Scientist: How does a small helical binder satisfy a surface that asks for two things at once? This one, on a leucine-rich repeat protein from bacteria, has exposed tryptophans that want greasy, flat partners, and around them charges of both signs that want pairing. Here are the sequences.
Target, Leucine Rich Repeat protein: MEKYKVDYSETSHFKGIRIVYEYLEEGLDYARENGIPEVCVWTDGDWNKLTINFDFLKDRDFIETFHWLVPMSKKSDINGLKYFHKLKNLCWSVAGEFNLDLSIFPILEKLNIGYGPKIHGWDKLTSLKELLIGSIKQADLSFLNHAINLEYLRIIGGSFESIEGLEHCSKLTTLFLQKCNALTKLQSTICYLDKLQQLNLEGCKKVNTEEQLAGLAIKYVSII
Starting binder, an 86-residue minibinder: MFKELIKKLRKKVSDYQLEMVIEYVYHYVPSHSDYGEEVDEIVKKYYKAPRDGKSISENLEKVIEKLYEITGNEKLIKIFEKMMKS

Predicted structure:
């Protein structure tokens, strides 16, 4: 089994270096030496929770993309995430268990994260262009009202009843709402999204689409 | 058979967690089989092409089903079971 693999091919799922956690330091040294700022860390283990100290990121400020696919114990220390100085893209698989202040990523452009009450700093994500977020536990989307550069939003599940707050995301071109089971209100917010070109509604059972989409000129609409 | 596994995953994990399972499988399969290129083509065809009128959830289930059919890998099933417990 390869300790790490670089793949920038057109068909690659992850354009960058994919590092097996057990060889983390060696893979990160290789990435630095070869000018590879896109890093994914995963484990070939049996998905056993590991106690991780992210201080391994010290002096690794070349990293611009970080995908973390390693199961972690509650004893892990995520304070070392502060050592990211150039991070633009984060996929964070364990977000629900740890206190995470997103303001430590001032130039973040892409985020894939599960919602959690211990995640703070949403109001500082002014550079964010793409968000994939799951299981939102808020009444609306007002926590995203400072993401003024957001172009793509995908939400997978949540208890929100309206998308209020997104009217401030005037650059939004794609809105993809999947399994948002409490959602009922769309029109009062979507009508302010002048650049919206794609709307996907999947399994949003409480949305009256005839009523909520009436009079809206959206180029591509998919309702399932 | 594999459809029953998908039903179990959907009952025990959120749709978001299922997305994260795909991220893991996408690294695991190429590292343990000669099917990596075929997996990449399946993911590109069914998952990253939402304009074909099919749901992204349905496309994701097809990706998982095809990955299992190609690999037949028991370790992958055990990993899915552990992910459902976390």
């Amino acid at each position: 089994m390869e300790k790490y693999k670089v793949d920038y091919s057109e068909t690659s799922h992850f354009k960058g270096i994919r590092i097996v956690y057990e060889y983390l330091e060696e893979g990160l040294d290789y990435a630095r030496e070869n000018g590879i700022p896109e890093v994914c860390v995963w484990t070939d283990g049996d998905w056993n929770k590991l106690t991780i100290n992210f201080d391994f990121l010290k002096d690794r400020d070349f990293i611009e993309t970080f995908h973390w696919l390693v199961p972690m114990s509650k004893k892990s220390d995520i304070n070392g995430l502060k050592y990211f100085h150039k991070l633009k893209n984060l996929c964070w698989s364990v977000a629900g268990e740890f206190n995470l202040d997103l303001s430590i990523f001032p130039i973040l452009e892409k985020l894939n994260i599960g919602y959690g009450p211990k995640i703070h700093g949403w109001d500082k994500l002014t550079s964010l262009k793409e968000l994939l977020i799951g299981s939102i536990k808020q009444a609306d989307l007002s926590f995203l009202n400072h993401a003024i550069n957001l172009e793509y939003l995908r939400i997978i599940g949540g208890s929100f009843e309206s998308i209020e707050g997104l009217e401030h995301c005037s650059k939004l071109t794609t809105l993809f709402l999947q399994k948002c089971n409490a959602l009922t209100k769309l029109q009062s917010t979507i009508c302010y999204l002048d650049k919206l070109q794609q709307l996907n509604l999947e399994g949003c059972k409480k949305v009256n689409t005839e009523e909520q989409l009436a009079g809206l000129a959206i180029k591509y609409v998919s309702i399932i | 058979m594999f459809k029953e596994l998908i039903k179990k995953l959907r009952k025990k994990v959120s749709d978001y967690q299922l997305e994260m399972v795909i991220e893991y499988v996408y690294h695991y399969v190429p590292s343990h089989s000669d099917y990596g290129e075929e997996v990449d083509e399946i993911v590109k065809k069914y998952y990253k092409a939402p304009r074909d009128g099919k749901s992204i959830s349905e496309n994701l289930e097809k990706v998982i089903e095809k990955l299992y059919e190609i690999t037949g890998n028991e370790k992958l099933i055990k990993i899915f079971e552990k992910m459902m417990k976390s």

Colleague: One caution covers everything that follows: the structures are predicted, and the binding changes come from a model that scores those predicted interfaces, so nothing here is measured. In the starting model, the binder's helix 2 does most of the work. Tyr16 sits by the target's Asn112, while Tyr24, Tyr28 and Ser31 sit near its Trp42. From helix 5, Lys75 and Lys82 reach the target's acidic loop around Asp44 and Asp46.

Scientist: The first step is p.Tyr16Trp/p.Tyr24Phe, both on helix 2. Tyr16 hydrogen-bonds Asn112 and the backbone of Ile113 and Gly114, and Tyr24 lies on Trp42 and Trp47 with a hydrogen bond to the backbone of Thr43. Tell me plainly whether the pair helps or harms the binder's binding.

Colleague: It harms it, by prediction, so the template stays as it was. The model gives no reliable placement for either new side chain, so the contacts can't say why.

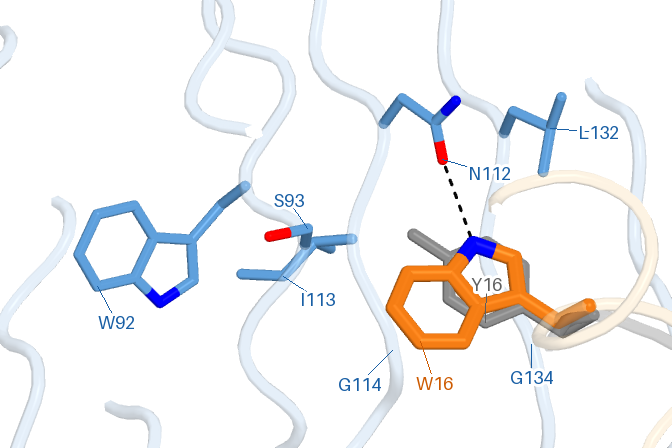
The p.Tyr16Trp edit in close-up, with the old side chain in gray, the new one in orange and target residues, including Asn112, Ile113 and Gly114, in blue. Only one of the repeated predictions is pictured each time, with dashes for its possible hydrogen bonds; some don't hold up in repeat predictions, and the text doesn't count them.

Scientist: Next, p.His27Tyr/p.Ser31Gly. His27, mid-helix 2, nestles among the target's Phe14, Arg18, Cys40, Trp42 and Leu69, and Ser31 touches Trp42. Is this harmful or helpful?

Colleague: Harmful, apparently, in the computed ranking, and the template is unchanged. Again neither new residue is placed with confidence. Glycine has no side chain to offer Trp42, which may be part of it, but the two edits can't be separated.

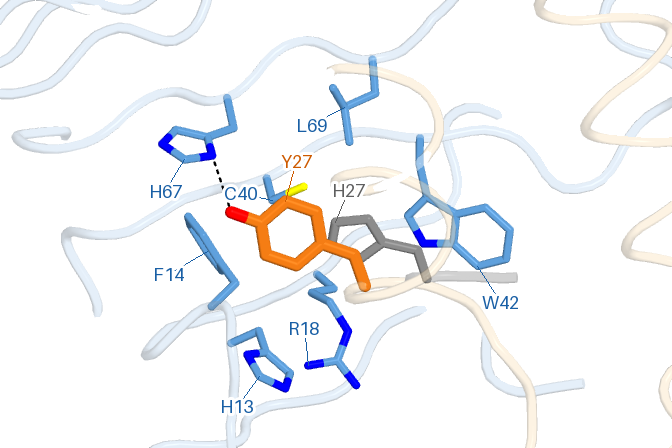
The p.His27Tyr edit in close-up, near target residues Phe14, Arg18, Cys40, Trp42 and Leu69.

Scientist: Then p.Asp15Leu/p.Ser31Thr/p.Lys75Glu. Asp15 forms a salt bridge with the target's Lys179, Ser31 touches Trp42, and Lys75 pairs with Asp46 and hydrogen-bonds the backbone of Asp44. I was wondering whether you might tell me if this makes a weaker binder of the target.

Colleague: Yes, a weaker binder is predicted, and the template holds. None of the three has a trustworthy modelled position. A plausible reason is charge: Glu75 would bring a negative side chain to an already acidic loop.

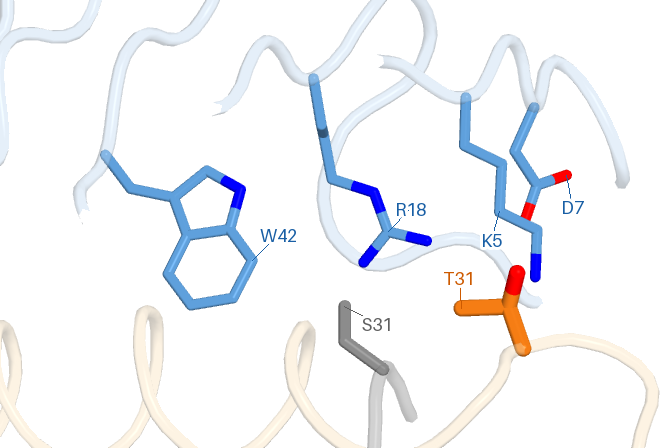
The p.Ser31Thr edit laid onto the earlier design's pose, with target residues Lys5, Asp7, Arg18 and Trp42.

Scientist: The next step is p.Tyr24Phe/p.Pro30Ala/p.Ser31Phe. Tyr24 has its two tryptophans and the Thr43 backbone, Pro30 only grazes Arg18, and Ser31 touches Trp42. Does this sacrifice binding strength?

Colleague: No, predicted strength improves, and by a large margin. All three edits enter the template. Phe24 keeps both tryptophans without the hydrogen bond. Phe31 now spreads over the target's Glu2, Tyr4, Lys5, Arg18, Val20 and Trp42, and the backbones of Ala30 and Phe31 both hydrogen-bond Lys5. The likely reason is the much larger nonpolar contact at 31, though the three edits arrive together.

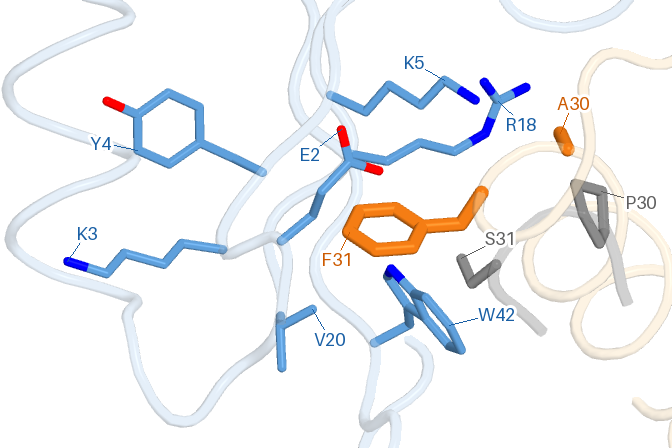
The p.Ser31Phe and p.Pro30Ala edits in close-up, with target residues including Tyr4, Lys5, Arg18, Val20 and Trp42.

Scientist: Now p.His27Gln/p.Pro50Tyr/p.Ser55Phe. His27 now also hydrogen-bonds Arg18. Pro50, on helix 3, rests on the target's Phe176 and bonds Asn200 through its backbone. Ser55, in the following loop, hydrogen-bonds Glu202 and touches Ile224. Does this undermine what the template already does well against the target?

Colleague: Yes, it is predicted to undermine it, so the edits are dropped. Gln27 keeps the Arg18 bond but loses Phe14. Tyr50 and Phe55 make only glancing contacts, and the bonds to Asn200 and Glu202 go. Bulk at 50 and 55 may fit poorly, but no single edit can be blamed.

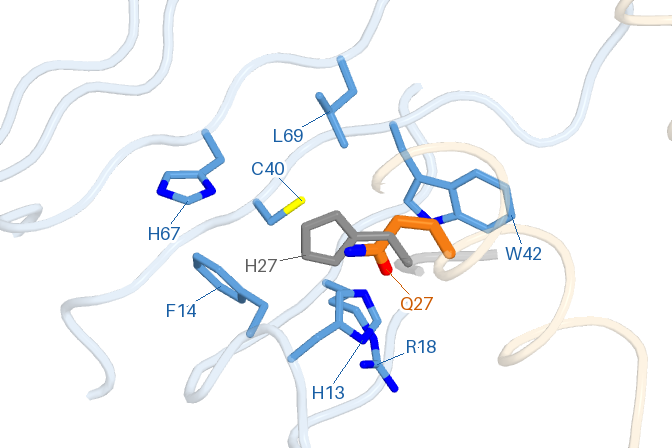
The p.His27Gln edit in close-up, with target residues including Phe14, Arg18, Cys40, Trp42 and Leu69.

Scientist: On helix 3, p.Tyr46Phe/p.Pro50Ser. Tyr46 just brushes Arg154, while Pro50 has Phe176 and Asn200. Weaker or stronger?

Colleague: Neither; the predicted binding is about level, and the template is kept. Phe46 has no steady contact with the target, and Ser50 only skims Tyr152, Phe176 and Asn200. Position 46 probably had little to lose, since its tyrosine hardly met the target.

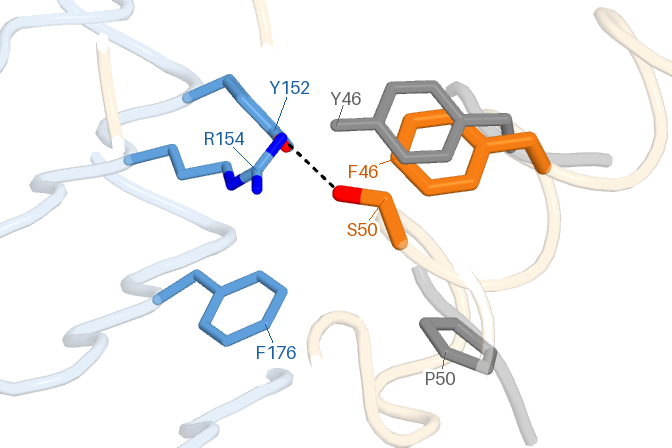
The p.Pro50Ser and p.Tyr46Phe edits, with the old binder laid onto the new pose, near target residues Tyr152, Arg154 and Phe176.

Scientist: Next, p.Phe24His/p.Ala30Gly/p.Val43Thr. Phe24 covers Trp42 and Trp47, Ala30 bonds Lys5 through its backbone, and Val43, on helix 3, touches the target's His13. Tell me plainly, does this help or harm binding?

Colleague: It harms it, the model predicts, and the template stands. His24 still covers both tryptophans and even regains a hydrogen bond to the Thr43 backbone. Gly30 keeps its bond, but Thr43 of the binder loses His13. Perhaps the more polar side chains suit these greasy contacts less well, though the edits are not separated.

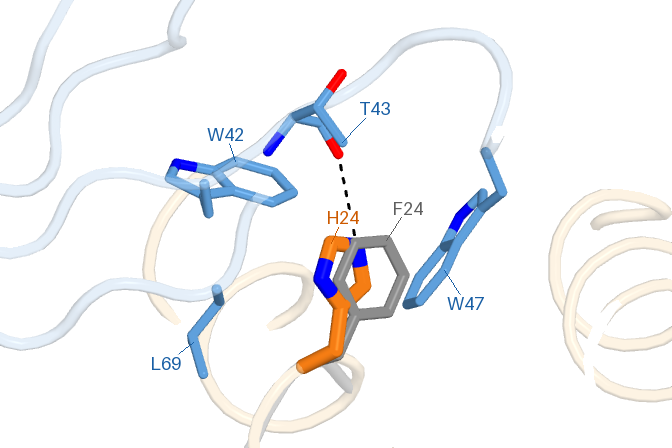
The p.Phe24His edit in close-up, with target residues Trp42, Thr43, Trp47 and Leu69.

Scientist: Further along helix 3, p.Tyr47Ile/p.Pro50Val/p.Arg51Phe. Tyr47 touches His13 and bonds Tyr152 through its backbone, Pro50 is as before, and Arg51 hydrogen-bonds Gln198 and lies against it and Tyr220. Harmful or helpful?

Colleague: Harmful, apparently, by prediction, and nothing is carried forward. Ile47 keeps His13 but not the backbone bond. Val50 and Phe51 merely graze the target. Losing arginine's polar contact with Gln198 may contribute, but three changes are tangled here.

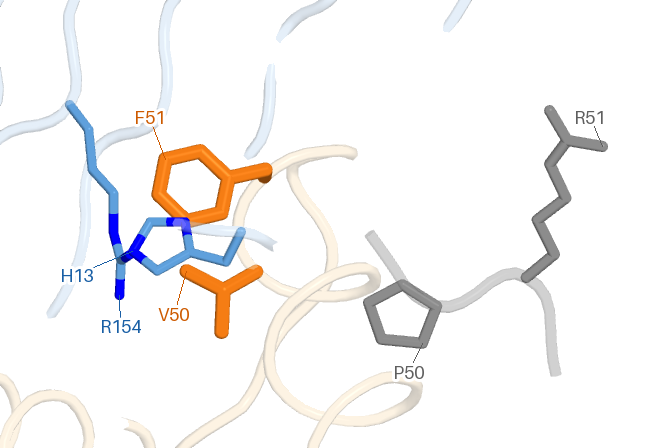
The p.Pro50Val and p.Arg51Phe edits, with the old binder laid onto the new pose, near target residues His13 and Arg154.

Scientist: Then p.Tyr28Phe/p.Ile56Ala. Tyr28, on helix 2, sits on Trp42. Ile56, in the loop after helix 3, touches Phe176, Gln178 and Glu202, with a backbone bond to Glu202. I was wondering, does this make it a weaker binder?

Colleague: Not weaker; stronger, in fact, according to the predictions, and both edits join the template. Phe28 stays on Trp42. Ala56 keeps Phe176 and the backbone bond but gives up its other two packing contacts. With fewer contacts at 56, the interface doesn't explain the gain.

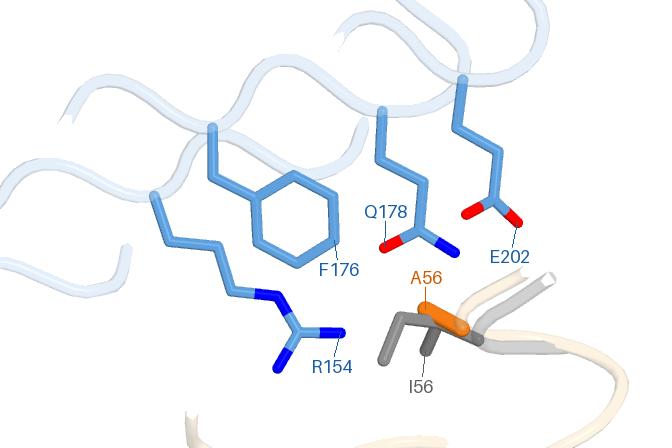
The p.Ile56Ala edit in close-up, with target residues Arg154, Phe176, Gln178 and Glu202.

Scientist: Now p.Tyr16Ile/p.Arg51Val. Tyr16 still has its hydrogen bonds to Asn112 and the backbone of Ile113 and Gly114, and Arg51 has Gln198 and Tyr220. Does this sacrifice binding strength?

Colleague: No, predicted strength is roughly preserved, without a gain, so the template remains. Ile16 loses every hydrogen bond but rests on Gly114, Ile133 and Gly134. Val51 keeps only Tyr220. Nonpolar contact may make up for the lost polar ones.

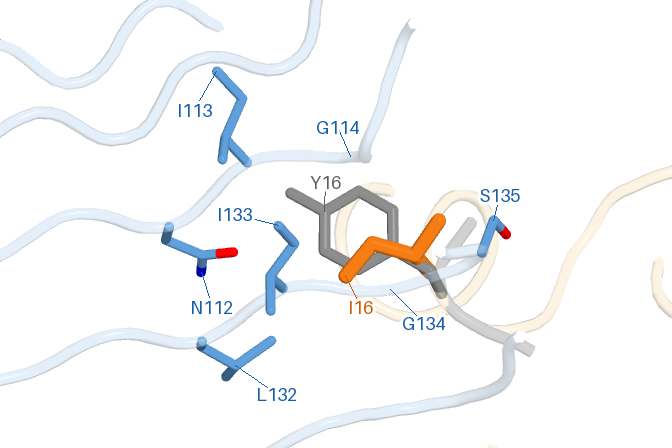
The p.Tyr16Ile edit in close-up, with target residues including Asn112, Ile113, Gly114, Ile133 and Gly134.

Scientist: Back on helix 2, p.Asp15Pro/p.Glu23Gln. Asp15 pairs with Lys179, and Glu23 hydrogen-bonds the target's His67 while touching Leu69 and Cys91. Does this undermine what the template does well?

Colleague: No, it is expected to keep pace, though the template isn't replaced. Pro15 still touches Lys179 without the salt bridge, and Gln23 keeps only Leu69. That suggests these polar links contribute little to the predicted strength.

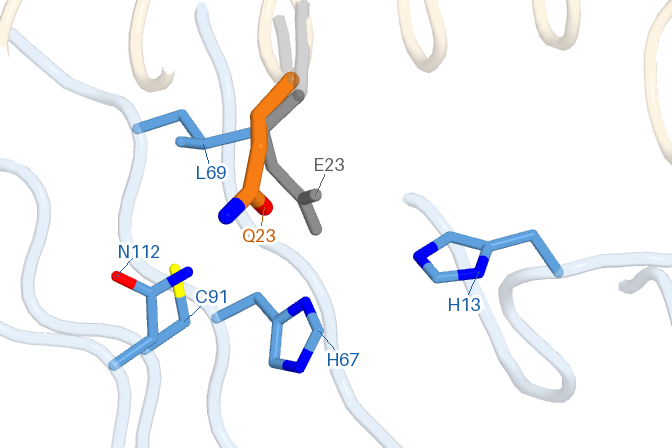
The p.Glu23Gln edit in close-up, with target residues His13, His67, Leu69, Cys91 and Asn112.

Scientist: Next, p.His27Met/p.Pro50Tyr. His27 touches Phe14, Arg18, Cys40 and Leu69 and hydrogen-bonds Arg18; Pro50 holds Phe176 and Asn200. Weaker or stronger?

Colleague: Weaker, and by a wide margin in the predictions. The template stays. Met27 finds plenty of contact, with His13, Arg18, Cys40, Trp42 and Leu69, but cannot replace the hydrogen bond. Tyr50 swaps both of proline's partners for Leu132. Either loss could matter.

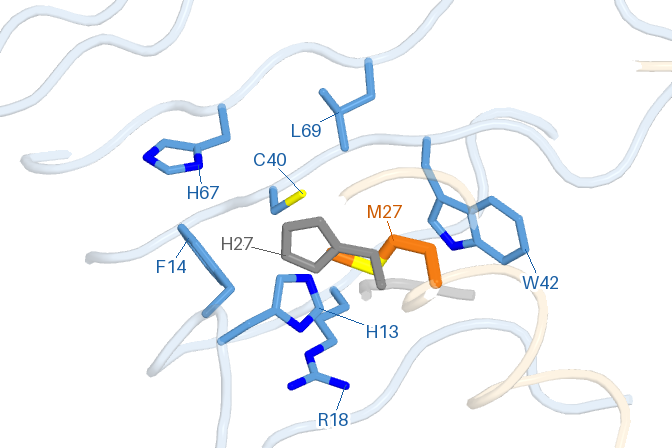
The p.His27Met edit in close-up, with target residues including His13, Arg18, Cys40, Trp42 and Leu69.

Scientist: Then p.Pro50Val/p.Asp52Glu, both on helix 3. Pro50 is as before, and Asp52 only brushes Tyr220. Tell me plainly: help or harm?

Colleague: It helps, with a large predicted gain, and both edits become part of the template. Val50 keeps Phe176 and the backbone bond to Asn200, while Glu52 just skims Gln198 and Asn200. Elsewhere, the binder's Glu19 regains a salt bridge with Arg154. These direct contacts hardly account for so large a change.

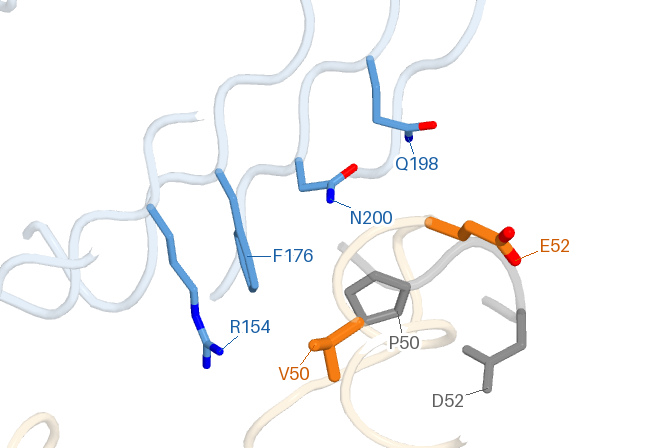
The p.Pro50Val and p.Asp52Glu edits in close-up, with target residues Arg154, Phe176, Gln198 and Asn200.

Scientist: Now p.Tyr16Trp/p.His32Lys/p.Lys75Arg. Tyr16 has its hydrogen bonds and a ring of contacts from Ser93 to Ile156. His32, at the end of helix 2, hydrogen-bonds Asp44, which Lys75 also pairs with. Harmful or helpful?

Colleague: Neither, apparently; the computed ranking is about even, and the template is retained. Trp16 keeps the Asn112 bond but loses those to the backbone. Lys32 forms a salt bridge with Asp44, and Arg75 repeats lysine's contacts. Keeping positive charge by Asp44 probably helps hold the balance.

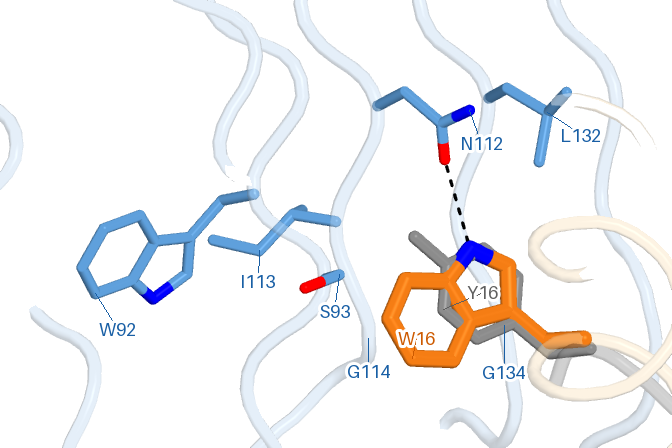
The p.Tyr16Trp edit in close-up, with target residues including Trp92, Ser93, Asn112, Ile113 and Gly114.

Scientist: Next comes p.Tyr26Phe/p.Phe31Leu/p.Lys44Pro. Tyr26, on helix 2, hydrogen-bonds Arg18 and the backbone of His13 and Phe14. Phe31 has its broad patch from Glu2 to Trp42, and Lys44, on helix 3, bonds the backbone of Thr11. I was wondering whether this makes a weaker binder.

Colleague: Yes, a much weaker one is predicted, and the template is untouched. Phe26 loses all its hydrogen bonds, Leu31 reaches only Lys5 and Trp42, and Pro44 barely meets Thr11 and His13. Lost polar bonds and a smaller nonpolar patch both fit the drop; their shares are unknown.

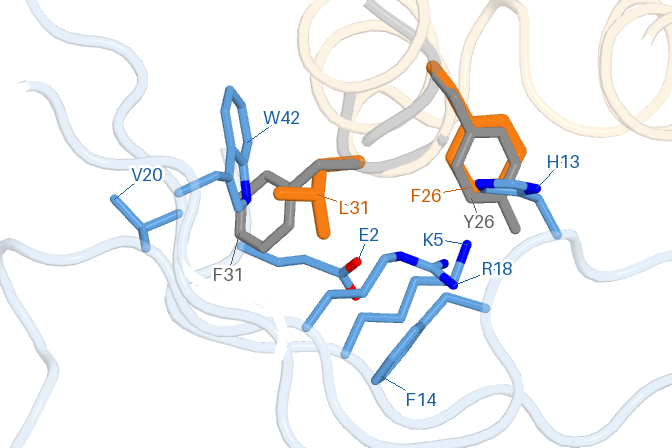
The p.Phe31Leu and p.Tyr26Phe edits in close-up, with target residues including Lys5, His13, Phe14, Arg18 and Trp42.

Scientist: Then p.Tyr47Lys/p.Arg51Phe. Tyr47 touches His13. Arg51 now forms a salt bridge with the target's Glu130, touches Tyr152 and bonds Asn200 through its backbone. Does this sacrifice binding strength?

Colleague: Yes, some strength is sacrificed in the model, so the template stays. Lys47 still touches His13. Phe51 keeps Tyr152 and the backbone bond and adds Thr174, but leaves Glu130 without its charged partner, a likely cost.

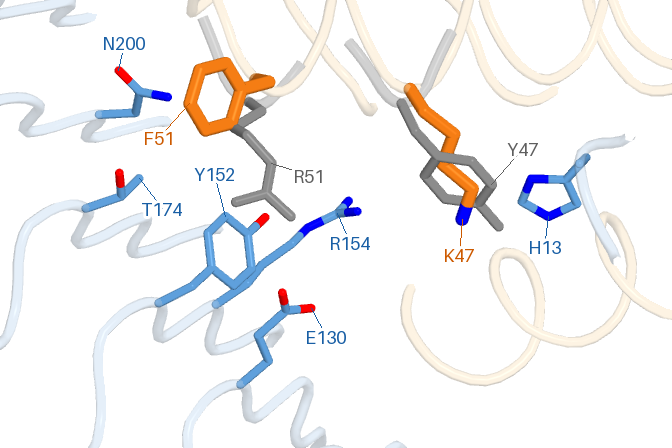
The p.Arg51Phe and p.Tyr47Lys edits in close-up, with target residues including His13, Glu130, Tyr152 and Thr174.

Scientist: Next, p.Tyr16Trp/p.Val43Leu, with Tyr16 bonded as before and Val43 against His13. Does this undermine the template's strengths?

Colleague: Yes, it is predicted to undermine them, and neither edit is kept. Trp16 again holds Asn112 but not the backbone bonds. Leu43 keeps His13, yet nearby Lys44 loses Thr11 and His13. The larger leucine may disturb that neighbor, but the contacts don't prove it.

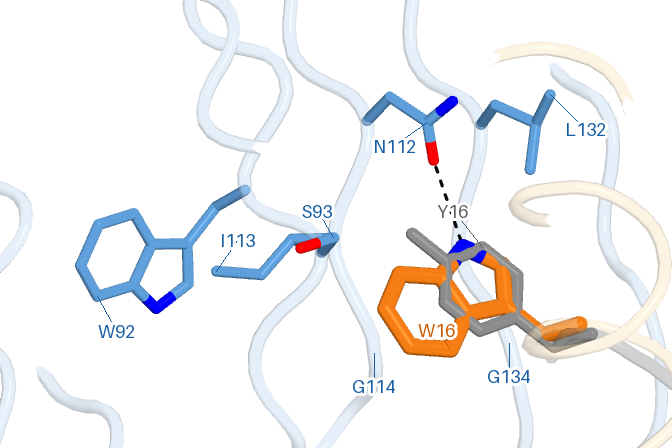
The p.Tyr16Trp edit in close-up, with target residues including Trp92, Ser93, Asn112, Ile113 and Gly114.

Scientist: And p.Ser55Pro/p.Lys75Arg? Ser55 hydrogen-bonds Glu202 and touches Ile224; Lys75 pairs with Asp44. Weaker or stronger?

Colleague: Weaker, by prediction, and the template is unchanged. Arg75 preserves lysine's links to Asp44, while Pro55 keeps Ile224 but loses the hydrogen bond to Glu202. That lost bond is a reasonable suspect, not a proven one.

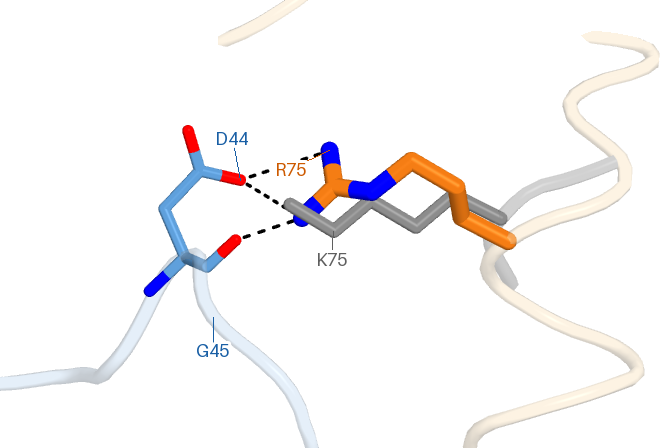
The p.Lys75Arg edit in close-up, with target residues Asp44 and Gly45.

Scientist: So which design ranks best overall?

Colleague: The one carrying p.Pro50Val/p.Asp52Glu on top of the earlier accepted edits at 24, 28, 30, 31 and 56. Its predicted binding is far stronger than the starting design's.
Best design: MFKELIKKLRKKVSDYQLEMVIEFVYHFVAFHSDYGEEVDEIVKKYYKAVREGKSASENLEKVIEKLYEITGNEKLIKIFEKMMKS

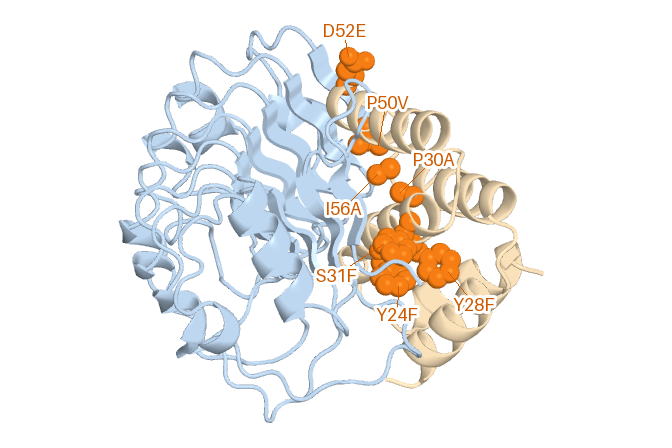
The whole final complex, with the target in pale blue, the binder in pale orange and the side chains that differ from the start shown as orange spheres.

Scientist: What, then, does this target want from a binder?

Colleague: The predictions favor aromatic, nonpolar side chains against Trp42 and Trp47: phenylalanine at 24, 28 and above all 31, where the ring also reaches Lys5, Arg18 and Val20. Beside them, histidine at 27 is the safest choice, since tyrosine, glutamine and methionine all sit in losing combinations. Tyr26 is worth keeping for its bonds to Arg18 and the His13 and Phe14 backbone.

Scientist: And away from the tryptophans?

Colleague: Match the charges where the target shows them. Keep position 75 positive beside Asp44, and keep Arg51 opposite Glu130; phenylalanine there loses twice, although valine broke even in an earlier template. Ser55 suits Glu202. The salt bridge from Asp15 looks less essential. At 16, tyrosine is the best supported: isoleucine and tryptophan each broke even once, but tryptophan also lost twice. At 50, avoid tyrosine. Valine is in the best design, yet it also appears in a losing combination, so its value seems to depend on its neighbors. Alanine is enough at 56.

Scientist: So grease for the tryptophans, charge for the charges, and no bulk where the fit is close.

Colleague: That is what the predictions favor. Most edits were tried in company, so each lesson about a single position is still a hypothesis to test.